The target was an AsmA-like C-terminal domain-containing protein from Reyranella.

Target sequence: MRGTGRLAGSDGQAFGPADYDVDGYLMNTGRVVASGELRMPAEALTLAFGRNDLRLFTEDLGVLTVRFSGKRQNPNEEAAHIDVTEGLPPAKKWRH

Starting antibody Fv, with heavy (HC) and light (LC) chains each numbered sequentially: VH: EVQLVESGGGLVQPGGSLRLSCAASGLHTQQEHDRWVRQAPGKGLEWVSLINQLDNTLYADSVKGRFIISRHNSKNILYLQMNSLRAEDTAVYFCARYDSDTNKSVWGQGTAVTVSA VL: DIQLTQSPSFLSASVGDRVTITCRASQGIDIDLAWYQQKPGRAPKLLIYAAKILASGVPSRFSGSGSGTVFTLTISSLQPEDFATYYCQQLYKPPYTFGQGTKLEIK

Structure prediction before any mutation:
Amino acid sequence: MRGTGRLAGSDGQAFGPADYDVDGYLMNTGRVVASGELRMPAEALTLAFGRNDLRLFTEDLGVLTVRFSGKRQNPNEEAAHIDVTEGLPPAKKWRH
Amino acid sequence: EVQLVESGGGLVQPGGSLRLSCAASGLHTQQEHDRWVRQAPGKGLEWVSLINQLDNTLYADSVKGRFIISRHNSKNILYLQMNSLRAEDTAVYFCARYDSDTNKSVWGQGTAVTVSA
Amino acid sequence: DIQLTQSPSFLSASVGDRVTITCRASQGIDIDLAWYQQKPGRAPKLLIYAAKILASGVPSRFSGSGSGTVFTLTISSLQPEDFATYYCQQLYKPPYTFGQGTKLEIK
Repeated sequence: MRGTGRLAGSDGQAFGPADYDVDGYLMNTGRVVASGELRMPAEALTLAFGRNDLRLFTEDLGVLTVRFSGKRQNPNEEAAHIDVTEGLPPAKKWRH
Repeated sequence: EVQLVESGGGLVQPGGSLRLSCAASGLHTQQEHDRWVRQAPGKGLEWVSLINQLDNTLYADSVKGRFIISRHNSKNILYLQMNSLRAEDTAVYFCARYDSDTNKSVWGQGTAVTVSA
Repeated sequence: DIQLTQSPSFLSASVGDRVTITCRASQGIDIDLAWYQQKPGRAPKLLIYAAKILASGVPSRFSGSGSGTVFTLTISSLQPEDFATYYCQQLYKPPYTFGQGTKLEIK
């Protein structure tokens, strides 16, 4: 699943546009989750990294709950690993 | 349920310095996304500065180079060091926090700074 | 810097009225706009973020809309506790500027 959105926190802080590229998984519990990459300007990632309330307002998938899942070792990088924990469409829409 | 209390405001002459403090209640050890917002008497709100969970900082152009946001993690205190103060810095200064435990914005009551000859 | 202009600057209304406040940005800010309520002698309170998302604990009579350069805050039926000053704030790029405020008073 690839697309674009805007990242924000629940206190109103916005982090700007982001490109996502994530792979979805159906859990044994019936939950749908995903993991992959979020691409943003390096300064925006630096501001957003460490938040646990991030929502990605996407053009195509609605509002996703996301969390950074790796370390930020290079502050000039424009990509970071994310997990998508809520808001994904039903599994049959993205599985072939 | 975290409470923020600002202190350190007062009367100061132009060119002087003040350090504002914002003490957070509770036993939190994690760094938060914190900010300063000020309000001149009878005027609107003005964003001043922020410090995020990773100690990255941003400043309004009007205070850049004169004000320094910082914190003492173990004391759970946010600071604003204000140098080279000007009459236009006269305001009530509020601290605000994104509280990562409740996912809510929390604000202090404000501390007044008056810059006058 | 991005300038935000609110209209009206002053509004007089009665309990039960529907009220609309407009915030206009000097350039496009997508959805990166928040609304705050402030009562005299008190700190601001977040009402709306991302143009239309209600903050936690905010009554459903408050709503936000808009994108790009024009945004609105609507109170569908005014309550006595809603008489306050309202500010918009852009979070598109620093400095994160506020509008000049709209003072809402009882008629």

All structures and binding outcomes here were computed, and none was measured.

## Variant 1: HC 54

Changing L to E at position 54, in HC CDR-H2, was predicted to impair binding. Both side chains lay against target F49, while LC Y96 lost its packing against target Q13. The contacts offered no clear cause, and the starting design remained the current lead.

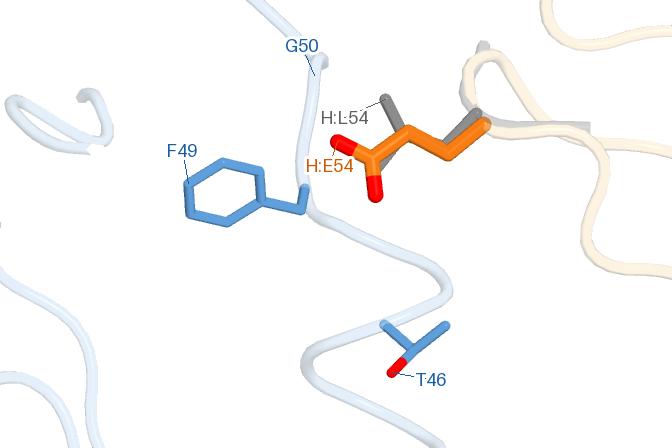
HC L to E at position 54 near target T46, F49 and G50, with the old side chain gray, the new one orange and the target blue. Dashes in these pictures mark polar contacts in a single prediction; some don't hold up in repeat predictions, and the text doesn't count them.

## Variant 2: HC 54, 98 and 100

Predicted binding was weaker with three HC substitutions: L to Y at position 54, Y to E at 98 and S to Q at 100. Y54 still met target F49, and in CDR-H3, Q100 hydrogen-bonded to the target N52 backbone. E98 gained a hydrogen bond to target S10 but lost contact with R51 and placed negative charge near D53. Repulsion may have contributed, though no substitution could be blamed individually.

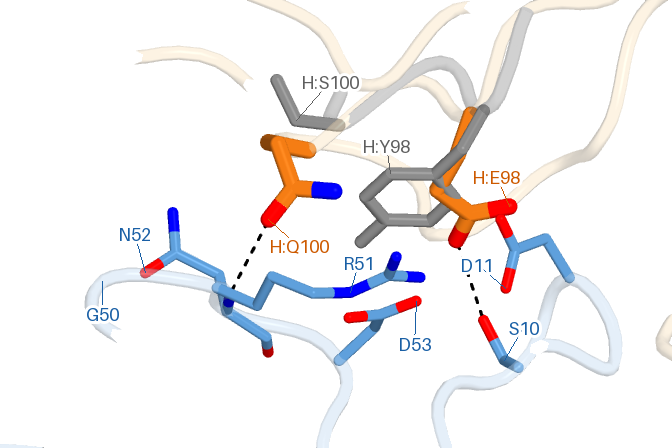
HC Y to E at position 98 and S to Q at 100, with target S10, D11, R51 and D53.

## Variant 3: HC 33

Substituting H to Y at position 33, in HC CDR-H1, was predicted to diminish binding sharply. The histidine had rested against target Q13. With tyrosine, the complex could not be modelled reliably, leaving no contacts to interpret.

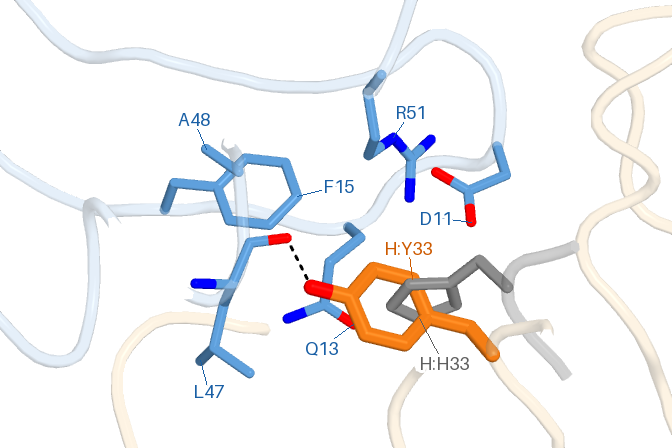
HC H to Y at position 33, with target Q13, F15, L47 and R51.

## Variant 4: HC 98

The HC substitution Y to T at position 98 was expected to reduce affinity. Tyrosine had spanned target loop residues D11, R51 and D53, whereas threonine reached only D11, forming a hydrogen bond. HC H33 also slipped off target Q13. Here the new bond apparently did not repay the lost packing.

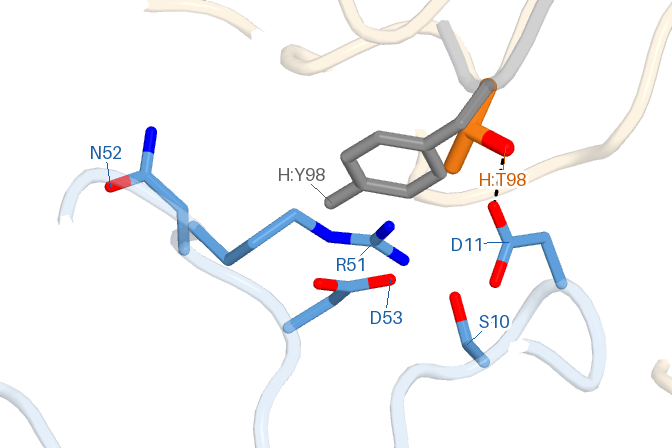
HC Y to T at position 98, with target D11, R51 and D53.

## Variant 5: LC 91

In LC CDR-L3, L to P at position 91 was predicted to boost binding. Proline lay against the same target loop residues as leucine: G12, Q13 and A14. Its ring restricts the backbone and may have steadied CDR-L3, but the contacts did not establish this. The variant became the current lead.

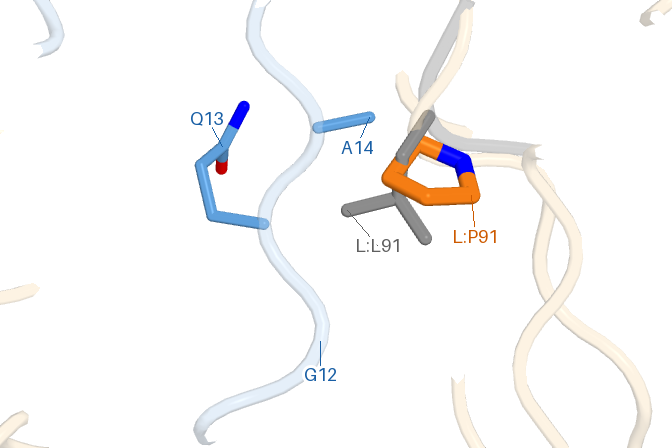
LC L to P at position 91, with target G12, Q13 and A14.

## Variant 6: HC 33

With LC P91 in place, H to Y at position 33 of the HC was predicted to be harmful. Histidine had touched target Q13 and hydrogen-bonded to R51; tyrosine instead packed against F15 and R51. HC L50 lost contact with target L47, and HC N52 lost its bond to that residue's backbone. The larger ring may have crowded these neighbors.

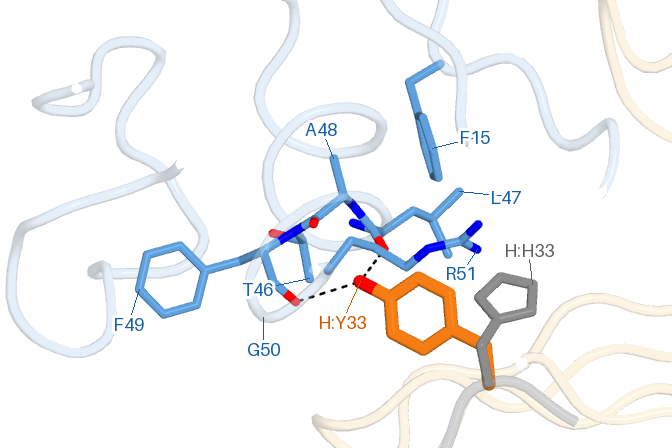
HC H to Y at position 33, with target F15, L47 and R51.

## Variant 7: HC 33 and 54, LC 53

Combining HC H to Y at position 33, HC L to E at 54 and LC I to W at 53 gave weaker predicted binding. Y33 reached target Q13, F15 and R51, while E54 only grazed T46 and F49. In CDR-L2, W53 extended beyond target F57 to R55 and V63. However, the same L47 contacts disappeared as in variant 6, and HC R35 approached the like-charged target R51. Either change could have offset the added packing.

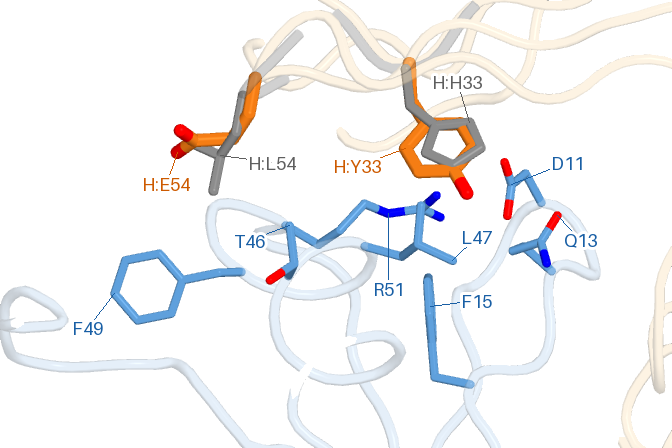
HC H to Y at position 33 and L to E at 54, with target Q13, F15, F49 and R51.

## Variant 8: HC 54

On the current lead, L to E at position 54 of the HC was predicted to be harmless. Glutamate kept the contact with target F49, presumably through its methylene groups. Its cost in variant 1 thus seemed to depend on context. With no gain, leucine stayed.

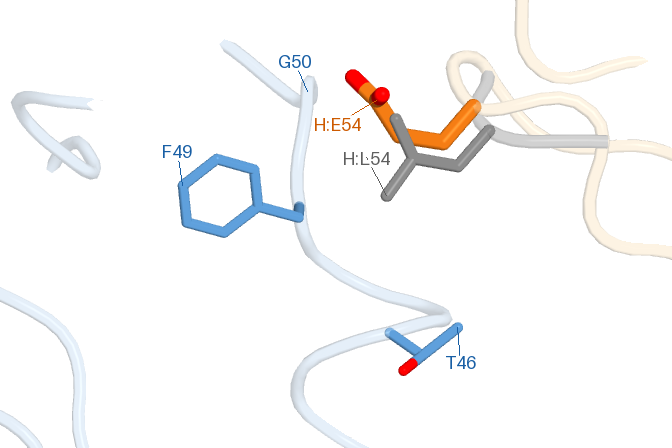
HC L to E at position 54, with target T46, F49 and G50.

## Variant 9: HC 58

Predicted binding hardly changed with L to V at position 58, in HC CDR-H2. The shorter valine no longer reached L47 on the target helix, but HC L54 picked up that contact. HC R35 lost its salt bridge to target D11, while HC N56 and Y98 gained hydrogen bonds to target E43 and D53, respectively. Gains and losses may have balanced, and leucine was kept.

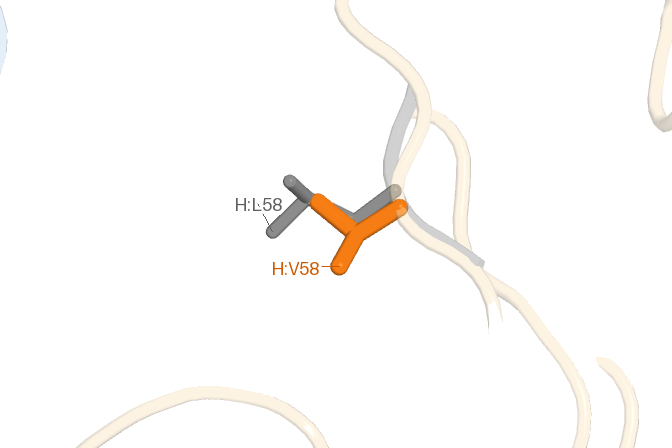
HC L to V at position 58, with the old binder overlaid on the new pose and no target residue near enough to draw.

## Variant 10: LC 49

In the LC framework, Y to F at position 49 was predicted to be neutral for binding. The ring shifted its contacts from target S10 and G12 to G9 and S10, suggesting that the hydroxyl mattered little. The current lead stood.

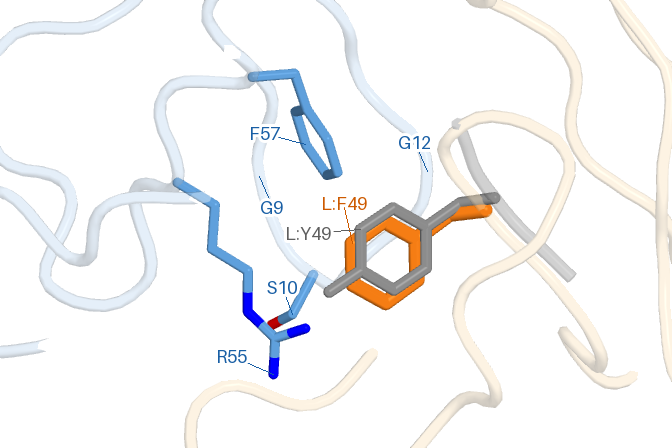
LC Y to F at position 49, with target G9, S10 and G12.

## Variant 11: LC 31, 32 and 49

Together, the LC substitutions I to W at position 31, D to F at 32 and Y to H at 49 were expected to reduce affinity greatly. In CDR-L1, W31 kept target F57 and added R6, but F32 gave up the aspartate's salt bridge to R6, lying against A8 and A14. H49 left target S10 and G12 for D11. The broken salt bridge was a plausible cause, though not an isolated one.

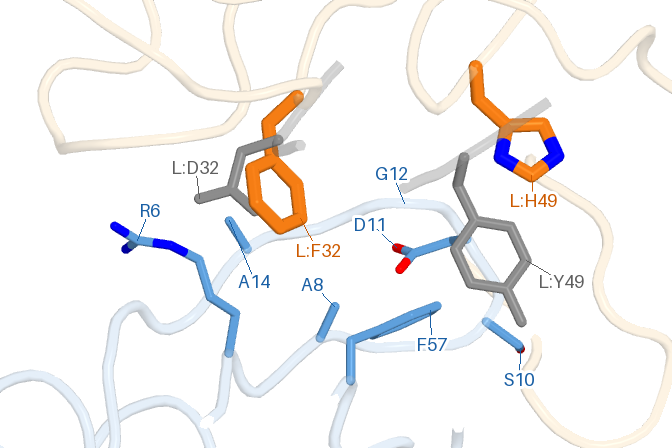
LC D to F at position 32 and Y to H at 49, with target R6, A8, D11 and A14.

## Variant 12: LC 32

Predicted binding was much weaker with D to W at position 32 of the LC alone. Tryptophan packed against target R6, A8 and A14, but the salt bridge vanished and LC I31 lost target F57. New backbone hydrogen bonds from LC P91 did not compensate. Both aromatic replacements suggested that this site favored a small, acidic partner for the arginine.

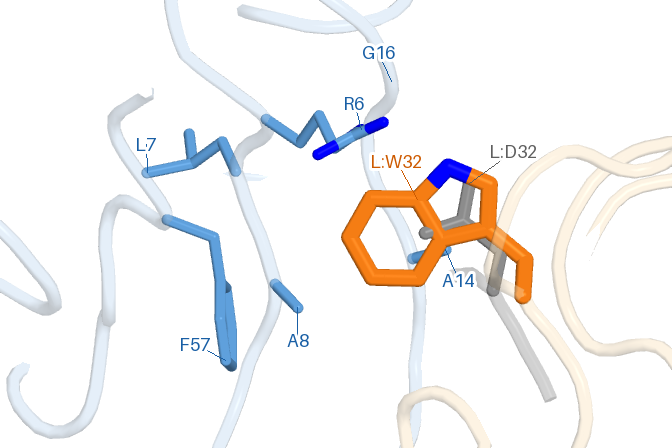
LC D to W at position 32, with target R6, A8 and A14.

## Variant 13: HC 33, 52 and 56

A set of HC substitutions, H to Y at position 33, N to S at 52 and N to L at 56, was predicted to improve binding. Y33 packed against target Q13, F15, L47 and R51. S52 still touched L47 but lacked asparagine's bonds to the helix backbone. L56 covered target E43, T46 and L47, where asparagine had met only T46, and HC Q53 gained bonds to the target G50 and R51 backbone.

Serine may have made room for tyrosine while leucine added nonpolar contact, but the credit belonged to the set. All three joined the current lead.

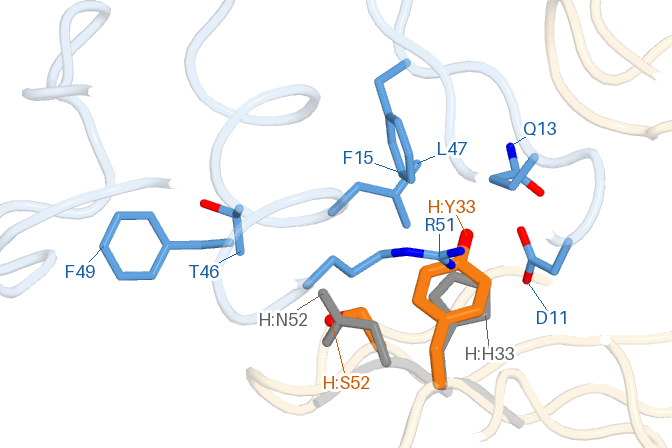
HC H to Y at position 33 and N to S at 52, with target Q13, F15, L47 and R51.

## Variant 14: LC 53

Changing I to W at position 53 of the LC left predicted binding about the same. Tryptophan retained F57 on the target strand and added V63. The extra surface apparently offered little, so isoleucine remained.

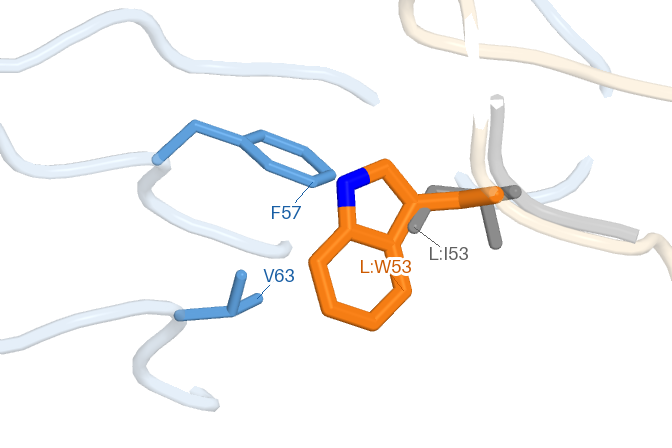
LC I to W at position 53, with target F57 and V63.

## Variant 15: LC 52

Next door, LC K to W at position 52 was not expected to alter affinity appreciably. Lysine had made no stable target contact, whereas tryptophan reached F57 and V63. Covering this patch again seemed unrewarding, and the substitution was dropped.

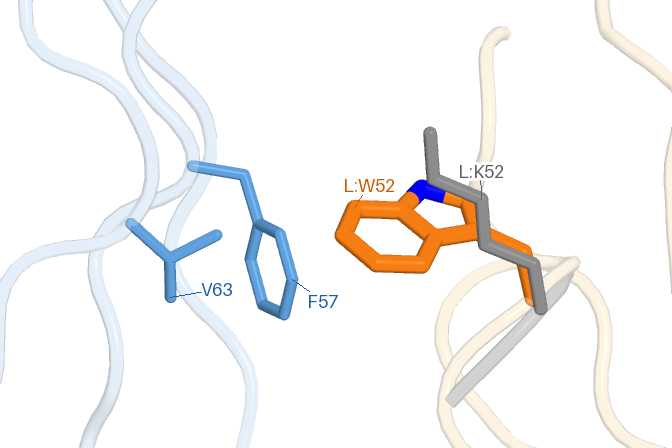
LC K to W at position 52, with target F57 and V63.

## Variant 16: HC 98

On the current lead, Y to T at position 98 of the HC was expected to enhance affinity. Threonine gave up target D53 and hydrogen-bonded to D11, as in variant 4, but now retained R51. Tyrosine's bond to the target N52 backbone passed to HC N103, and LC P91 gained a backbone bond to target Q13. The remodelled surroundings probably let a small polar residue suffice, and it was kept.

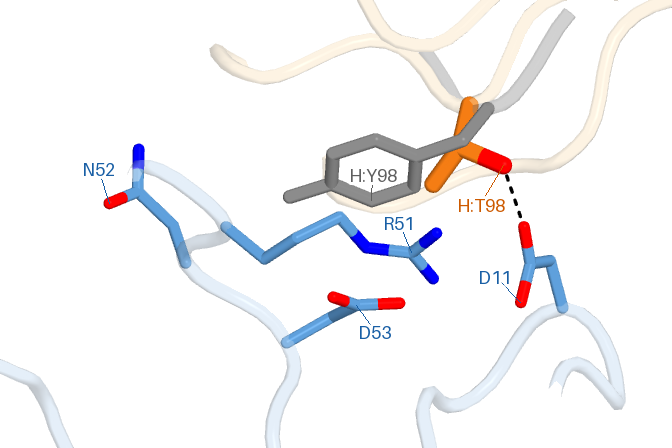
HC Y to T at position 98, with target D11, R51, N52 and D53.

## The design and its target

Variant 16 was the best overall, with much stronger predicted binding than the start and a confidently modelled interface. It carried LC P91 and HC Y33, S52, L56 and T98.

Final sequence: VH: EVQLVESGGGLVQPGGSLRLSCAASGLHTQQEYDRWVRQAPGKGLEWVSLISQLDLTLYADSVKGRFIISRHNSKNILYLQMNSLRAEDTAVYFCARTDSDTNKSVWGQGTAVTVSA VL: DIQLTQSPSFLSASVGDRVTITCRASQGIDIDLAWYQQKPGRAPKLLIYAAKILASGVPSRFSGSGSGTVFTLTISSLQPEDFATYYCQQPYKPPYTFGQGTKLEIK

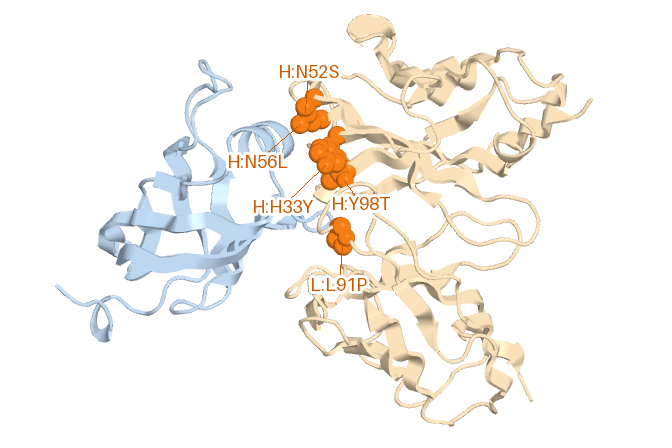
The final complex, with the target pale blue, the binder pale orange and changed side chains as orange spheres.

The predictions favored acidic LC D30 and D32 beside target R6. Along the target loop from S10 to A14, they favored LC P91 and an aromatic ring at LC 49, with HC R35 and T98 meeting D11. At the target helix and following loop, they favored HC Y33, S52 and L56 as a set around L47, with HC L54 against F49 and HC Q53 bonding to the backbone. Modest nonpolar side chains at LC 31, 50 and 53 sufficed for target F57.

The predictions argued against aromatics at LC 32 and, less certainly, an acid at HC 98 near target D53. HC Y33 and T98 were each predicted to be harmful on the starting design, so both were favored only with suitable surroundings.